The target is a DUF2958 domain-containing protein from Mucilaginibacter, and the sequence shown may be just one domain of it.

Target sequence: MENKYPKLFTDEQFSKLIENGSDNSFEKDYPPVVKLFMTNTLCTWLISELDPGYPEIAFGLCDLGMGFPEMGSVSIQKLLDAEDFWRCIKRDNFFEGNYPLSVYAYAARRDEAITENETALKNAAKALKL

The binder is a nanobody of 116 residues, starting from: QVQLVESGGGLVQPGGRLRLSCAASGFDFLRYVMQWYRQSPGTERELVAAILSSQWSTDYGDSVKGRFTISRDNAKTTVYLEMNSLKPEDTATYYCSALYNGQQYWGRGTQVTVSS

Here is the predicted structure of the unmutated complex.
């Protein structure tokens, strides 16, 4: 499948996101593959899946900077459509998703924002018995 | 077992309002695009509205834009359709639908009739 969003995903990331989305397991819980953010805002997304039938649709952990980070689906195209001169969607090239998405979501709920703090993530994994 | 159960349909005068509900269970609600479709006899089903887990990601059919509002309560795994300024051409069976990765589920539908 051709990478529909090369601005936001490398070909390897896009392929992994589609592979994760192709899994129809009810209980799947993949690590996030890519971290996106919008410049000049507090908005951050940890993306773990793209829908193979409609790759505009992503699933991940969504933090809009309002203290209520939440897992959910989001349209990549609508994120790009929301860009303006000052607010652009960018990829964090230093991000590594080392825990299942649910661990990030648990830690983010306690911190009221997405966190990459290792102690917070280890504690979240322990609380979820992962 | 997947279930989508619509409610809130009925008979209403033109210009009236209705609120449809769809209670969902048996699948990972947050991954699925939740949708409302409608169908009149002798026509194809048409998409009325769609919503992702984020409120930024809503879409509407042209004939209902500005009059209908889709929303969802992820904690209750429930989807709503607020229908305002109803017209006779809105008369149809309304179906809740859930879609992810080529997997689409349908409810049994609820009838909306707009009659002068």
């Amino acid at each position: 499948m051709e990478n529909k969003y090369p601005k936001l995903f490398t070909d390897e990331q896009f392929s992994k996101l589609i592979e994760n989305g192709s899994d129809n397991s009810f209980e799947k819980d993949y690590p996030p593959v890519v971290k996106l953010f919008m410049t000049n805002t507090l908005c951050t997304w940890l993306i773990s899946e793209l829908d193979p039938g409609y790759p505009e649709i992503a699933f991940g952990l969504c933090d809009l900077g309002m203290g209520f980070p939440e897992m959910g689906s989001v349209s990549i195209q609508k994120l790009l459509d929301a860009e303006d001169f000052w607010r652009c969607i960018k990829r964090d090239n230093f991000f590594e998703g080392n825990y299942p998405l649910s661990v990030y979501a648990y830690a983010a709920r306690r911190d009221e924002a997405i966190t990459e703090n290792e102690t917070a993530l280890k504690n979240a994994a322990k609380a979820l018995k992962l | 077992q997947v279930q989508l159960v619509e409610s809130g349909g009925g008979l209403v005068q033109p210009g009236g309002r209705l609120r449809l509900s769809c209670a969902a269970s048996g699948f990972d609600f947050l991954r699925y695009v939740m949708q409302w479709y409608r169908q009149s006899p002798g026509t194809e089903r048409e998409l009325v509205a769609a919503i992702l887990s984020s409120q930024w990601s809503t879409d509407y059919g042209d004939s209902v834009k500005g009059r209908f509002t889709i929303s969802r309560d992820n904690a209750k795994t429930t989807v709503y359709l607020e229908m305002n300024s109803l017209k006779p051409e809105d008369t149809a069976t309304y179906y809740c639908s859930a879609l992810y990765n080529g997997q689409q589920y349908w409810g049994r539908g609820t009838q909306v009739t707009v009659s002068s």

The site centers on the target's strands, which contribute E49, I57, F59, C62 and M71 through S75. Around them lie loop residues, including N24, F26, K28, D51 through Y54 and L64, and the helical G21 and K78. Numbering is sequential along each chain and follows no antibody scheme.

Every structure and outcome here is computed, with no binding measurements behind it. Each round mutates the incumbent, the best design so far, and is judged against it.

## Round 1: S57D

S57D, in CDR2, is predicted to be damaging. The serine hydrogen-bonds to the backbone of target S75, whereas the aspartate variant cannot be placed on the target with confidence. Losing that bond may matter in this version of the loop, but there is no reliable structure to check. The starting design remains the incumbent.

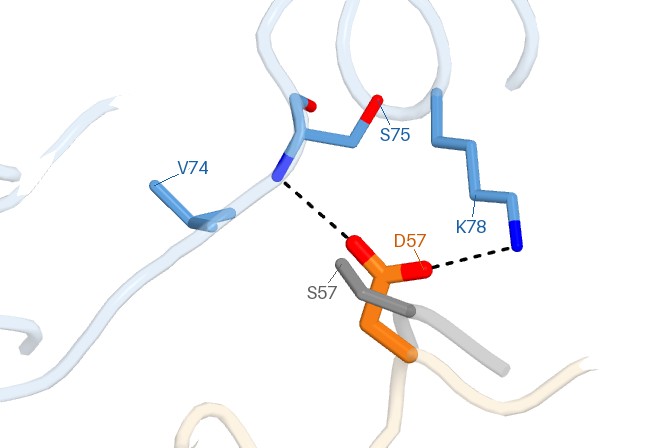
S57D near target V74, S75 and K78, with the old side chain in gray, the new one in orange and target residues in blue. In every panel, a dashed line is a polar contact in that particular model; the text counts only contacts that most of the models share.

## Round 2: Y100R

Y100R, in CDR3, comes out ahead in the prediction and becomes the incumbent. The tyrosine lies against target K28 and hydrogen-bonds to it and to E49. Arginine forms a salt bridge with E49 and hydrogen-bonds to target N24 and the backbone of G21 and D23. A long side chain with several donors seems to suit this polar corner, despite the like charge of K28 nearby.

Elsewhere, binder D28 and V33 settle against target F26 and I57 respectively, while binder L30 and S53 ease away from target M71 and G72.

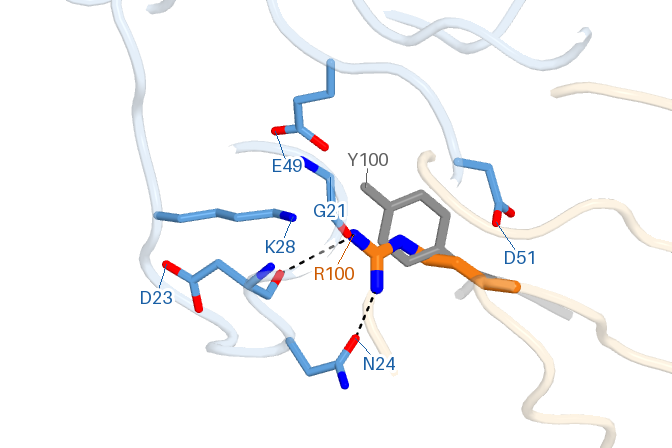
Y100R among target G21, D23, N24, K28, E49 and D51.

## Round 3: N101Y

The prediction puts N101Y, in CDR3, far behind, and it is dropped. The asparagine hydrogen-bonds to target N24, rests on P52 and bonds to D51 through its own backbone. No credible complex emerges with tyrosine, perhaps because the ring is too bulky for this spot.

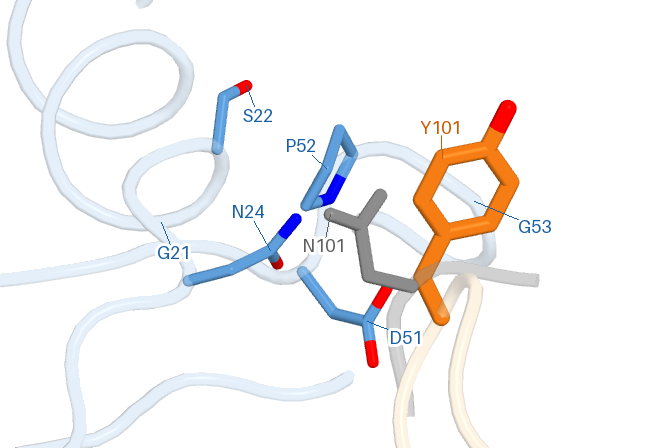
N101Y beside target G21, S22, N24, D51, P52 and G53.

## Round 4: G102K

G102K, also in CDR3, is predicted to be advantageous and is kept. Glycine only grazes target G53, while lysine lies against both G53 and Y54. Its long aliphatic stem plausibly covers surface that glycine leaves bare. Next door, binder N101 trades its hydrogen bond to target N24 for one to the G53 backbone, and binder V33 leaves target I57.

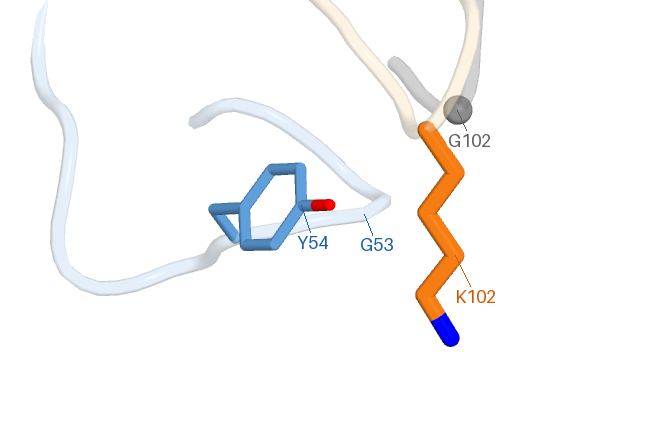
G102K with target G53 and Y54.

## Round 5: L52H

L52H, in CDR2, is predicted to be severely damaging. Leucine sits on target I57, S73, V74 and S75, and histidine keeps all but V74. Binder L30 loses its backbone hydrogen bond to target S73, although binder S53 gains one and some packing returns nearby. A flat, polar ring is probably a poor match for the hydrophobic patch of I57 and V74. Leucine stays.

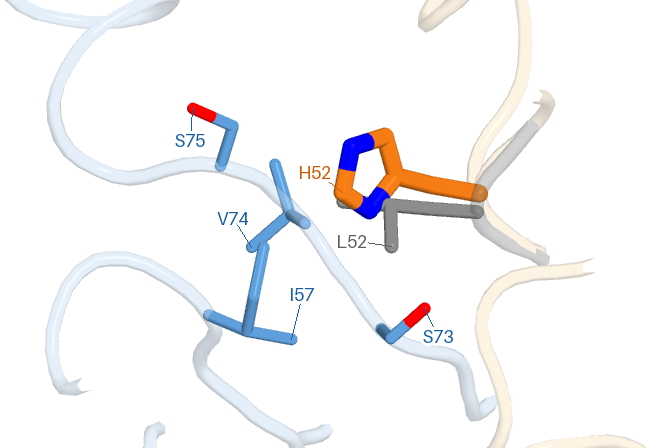
L52H against target I57, S73, V74 and S75.

## Round 6: N101Y

N101Y, now alongside binder K102, comes out far behind in the prediction and is discarded. This time there is a pose to inspect. Tyrosine keeps the backbone bond to target D51 and lies across S22, P52 and G53, but gives up the hydrogen bond to the G53 backbone. Binder K102 also comes off target G53 and Y54, and binder D28 off F26. The ring appears to make room for itself at the expense of other contacts.

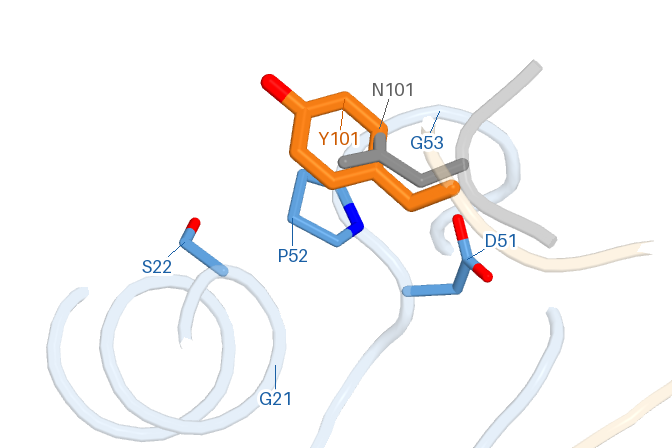
N101Y with target G21, S22, D51, P52 and G53.

## Round 7: V33K

V33K, in CDR1, comes out ahead in the prediction, giving a new incumbent. The valine has no persistent contact with the target at this stage, and lysine merely brushes target I57. So little contact does not explain the gain. Extra positive charge may help near a site with several acidic residues, but no salt bridge appears to support that idea.

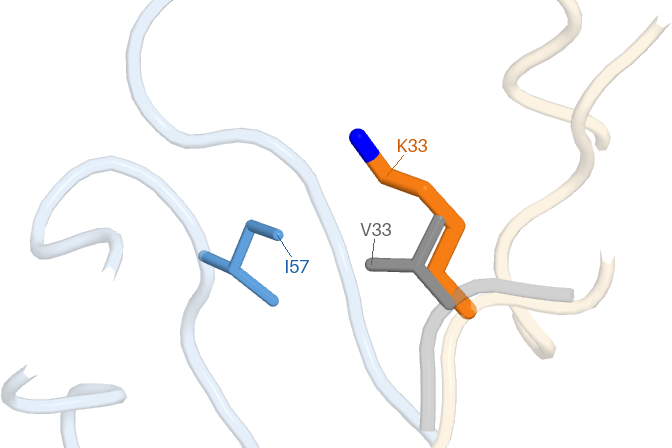
V33K near target I57.

## Round 8: Q55G

Q55G, in CDR2, is predicted to be tolerated, leaving the design about level. Glutamine only skims target L64, and glycine makes no lasting contact, so the side chain seems to contribute little. The incumbent keeps Q55.

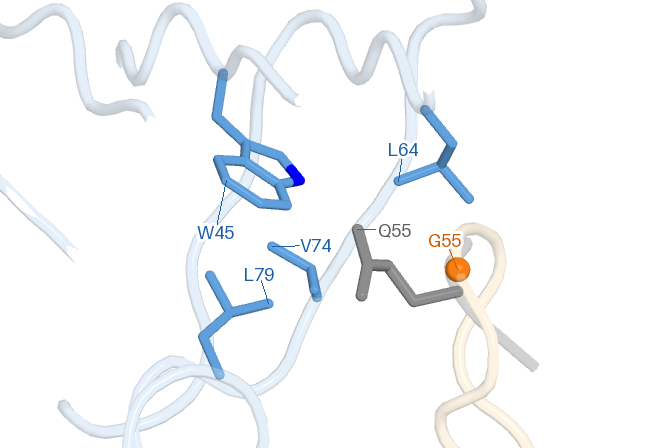
Q55G near target W45, L64, V74 and L79.

## Round 9: Q55G/S57D/T58G

Together, the CDR2 mutations Q55G/S57D/T58G are predicted to be advantageous, and all three are carried forward. The backbone hydrogen bond to target K78 passes from binder position 58 to 57, where serine had by now only a glancing contact with target S75 and K78. Binder G55 and G58 lightly touch target S73 and K78 respectively, and binder W56 comes to rest on L64.

Two glycines may let the loop adopt a better shape. That could explain why an aspartate that hurt in round 1 is acceptable here, though the design has changed elsewhere too. No single mutation can take the credit.

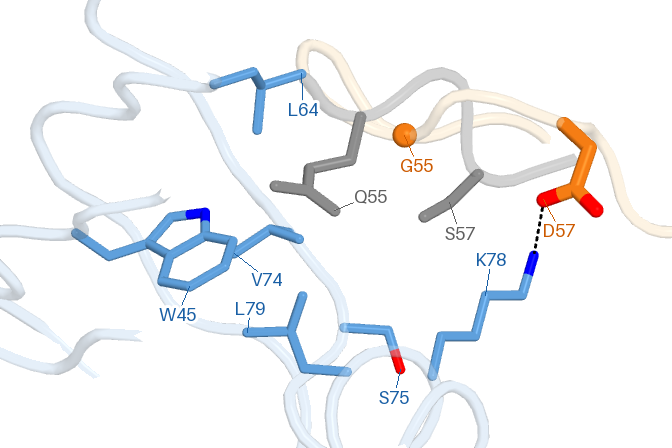
S57D and Q55G with target W45, L64, V74, S75, K78 and L79.

## Round 10: L30W

With L30W, in CDR1, the design falls far behind in the prediction, so leucine is retained. Both residues hydrogen-bond to target S73 through their backbone, and tryptophan adds packing on M71. The contacts do not account for the loss. The indole may be awkward to accommodate, and an extra contact is evidently no guarantee of improvement.

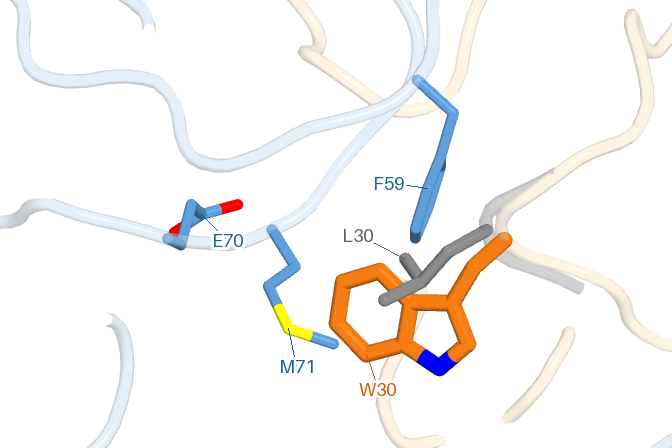
L30W beside target F59, E70 and M71.

## Round 11: F27I

F27I, in CDR1, is predicted to be tolerated, with no real gain, and is not adopted. Phenylalanine and isoleucine each make only marginal contact with target F26, so the interface seems indifferent to this hydrophobic exchange.

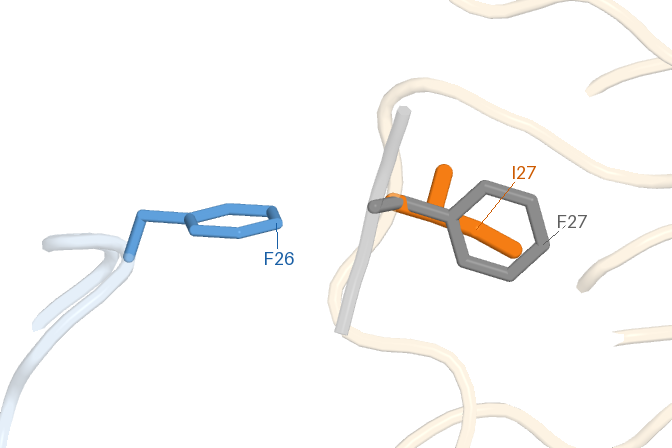
F27I near target F26.

## Round 12: N101T

N101T comes out behind in the prediction, and asparagine stays. Threonine preserves the packing on target P52 and the backbone bond to D51, and adds a second hydrogen bond to D51. However, the bond to the target G53 backbone goes, as does binder W56's contact with L64. Tyrosine lost the same G53 bond, which suggests that the reach and geometry of the asparagine amide matter here.

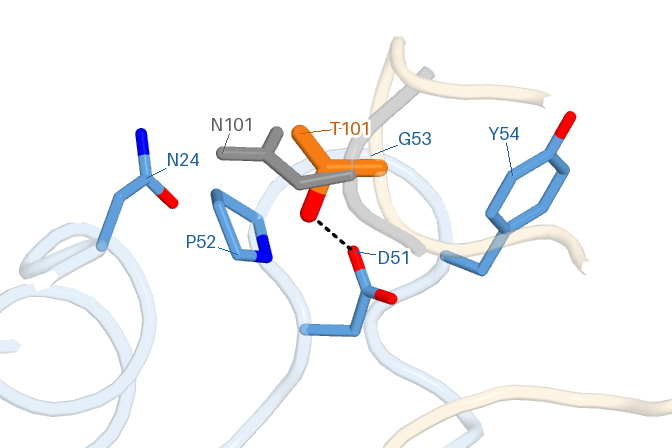
N101T with target N24, D51, P52, G53 and Y54.

## Round 13: D28K/S53G/S54G

D28K/S53G/S54G, spanning CDR1 and CDR2, is predicted to be damaging and is set aside. The new lysine packs on target F26 as the aspartate does. Binder position 53 loses its hydrogen bond to the target S73 backbone, while position 54 keeps its main-chain bond to S73 but no longer packs on C62 and G72. Binder R100 regains a lapsed salt bridge with target E49 and lets go of N24.

Stripping both serines from the strand is a plausible cause, but the three mutations are not tested separately.

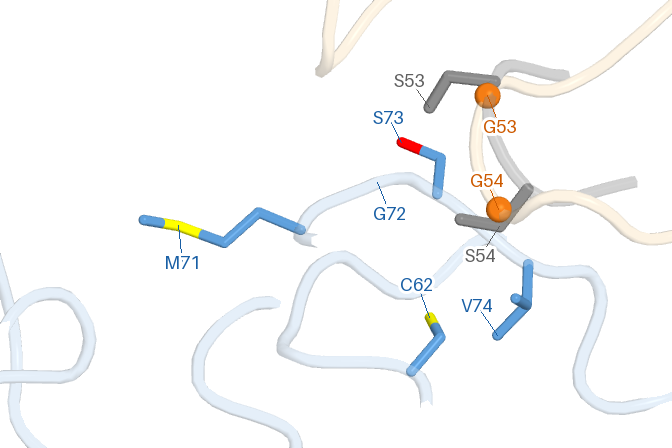
S54G and S53G along target C62, M71, G72, S73 and V74.

## Round 14: D28S

The prediction finds D28S, in CDR1, tolerated and essentially neutral. Serine has only a light touch on target F26, where aspartate packs, and binder W56 slips off target L64. Neither contact looks essential. The incumbent is unchanged.

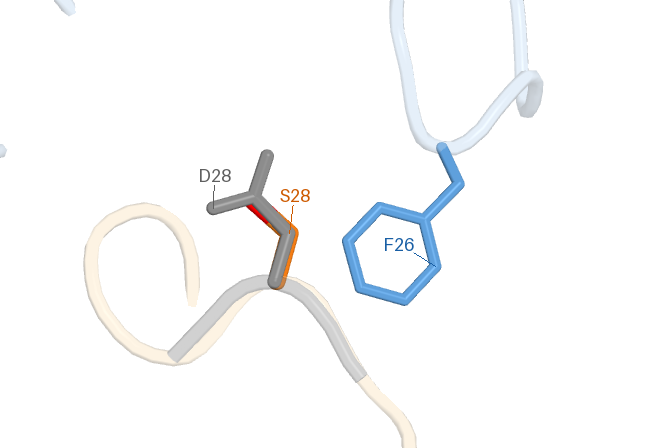
D28S next to target F26.

## Round 15: R31N

R31N, in CDR1, is predicted to be very damaging and is rejected. Arginine packs on target K28 and F59 and forms a salt bridge with E49, despite lying close to the K28 charge. With asparagine, no dependable binding pose is found. The shorter, neutral side chain presumably cannot replace either the packing or the ion pair.

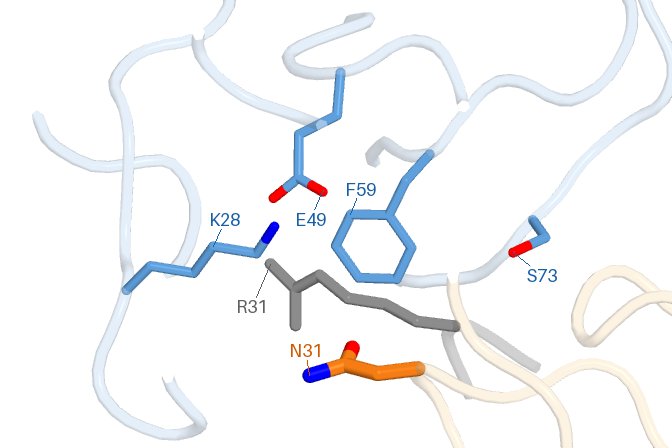
R31N with target K28, E49, F59 and S73.

## Round 16: L30G/R31S/K102Y

L30G/R31S/K102Y, in CDR1 and CDR3, lands far behind in the prediction, and none of it is kept. In the incumbent, binder L30 bonds through its backbone to target S73, R31 pairs with target E49, and K102 rests on target G53. The variant has no trustworthy pose. Given round 15, losing the arginine could be enough, so this says little about the other two mutations.

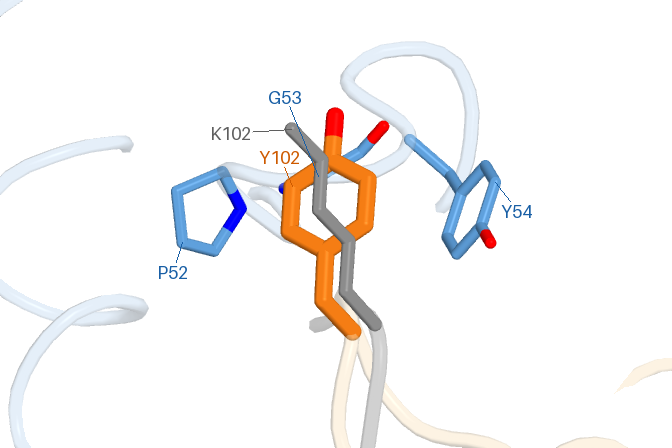
K102Y near target P52, G53 and Y54, with the variant laid onto the earlier design's pose.

## Round 17: D28N/G55A/D57S

D28N/G55A/D57S, in CDR1 and CDR2, is predicted to be tolerated without improving on the incumbent, which stands. Binder position 28 loosens on target F26, alanine grazes S73 much as glycine does, and position 57 loses its backbone bond to K78. Binder R31 gains packing on target E49. Unless these effects cancel, the gain in round 9 does not depend strictly on D57 or G55.

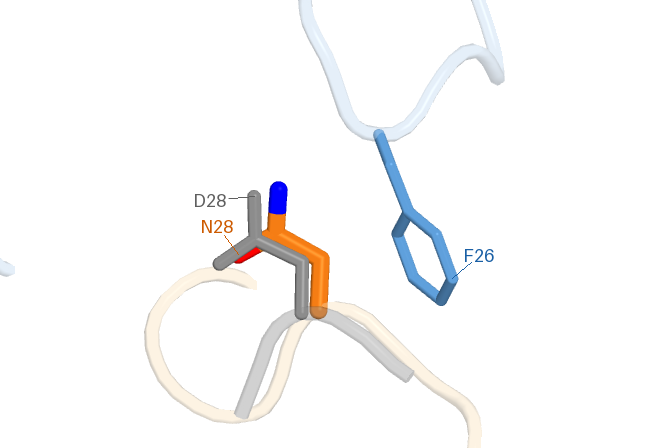
D28N beside target F26.

## Round 18: R31I

R31I is predicted to be severely damaging, and arginine is retained. Isoleucine could in principle pack on target F59, but it cannot form the salt bridge with E49, and the model settles on no convincing complex. Since a polar and a hydrophobic replacement both fare badly, arginine's combination of length and charge is probably what counts.

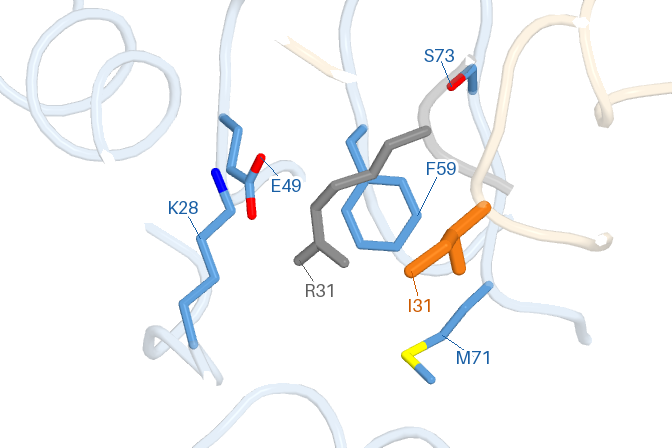
R31I among target K28, E49, F59, M71 and S73.

## What the target wants

The best design is the incumbent from round 9, carrying V33K/Q55G/S57D/T58G/Y100R/G102K. It comes out far ahead of the start in the prediction, and its interface is modelled with confidence.

Final sequence: QVQLVESGGGLVQPGGRLRLSCAASGFDFLRYKMQWYRQSPGTERELVAAILSSGWDGDYGDSVKGRFTISRDNAKTTVYLEMNSLKPEDTATYYCSALRNKQQYWGRGTQVTVSS

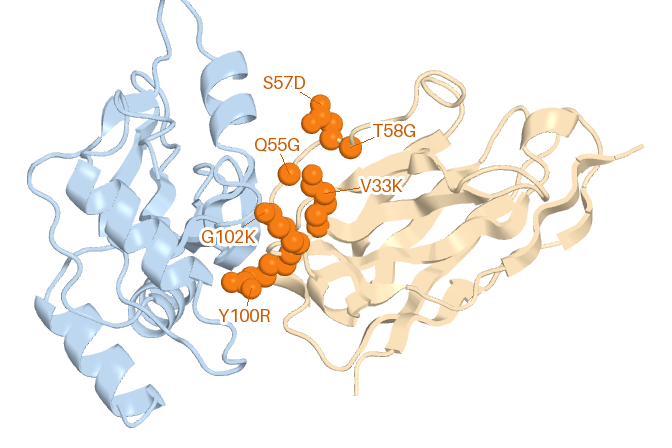
The final complex, with the target in pale blue, the binder in pale orange and side chains that differ from the start as orange spheres.

The predictions favor arginine at binder position 31, paired with target E49 and lying on K28 and F59. In CDR2, they favor leucine at 52 over the target's I57 and V74 patch, and probably serines at 53 and 54, which hydrogen-bond to the target S73 backbone. The Q55G/S57D/T58G set is favored as a group, and in the final model binder D59 forms a salt bridge with target K78.

In CDR3, the preference is for arginine at 100 reaching target G21 and N24, asparagine at 101 along target D51 through G53, and lysine at 102 resting on G53. Lysine is also favored at binder position 33, for reasons the contacts leave open. Binder positions 27, 28 and 55 accept modest substitutions.

The predictions argue against shortening and neutralizing binder R31, placing histidine at 52, or replacing N101 with tyrosine or threonine. They also disfavor tryptophan at binder position 30, even though it adds a contact with the target.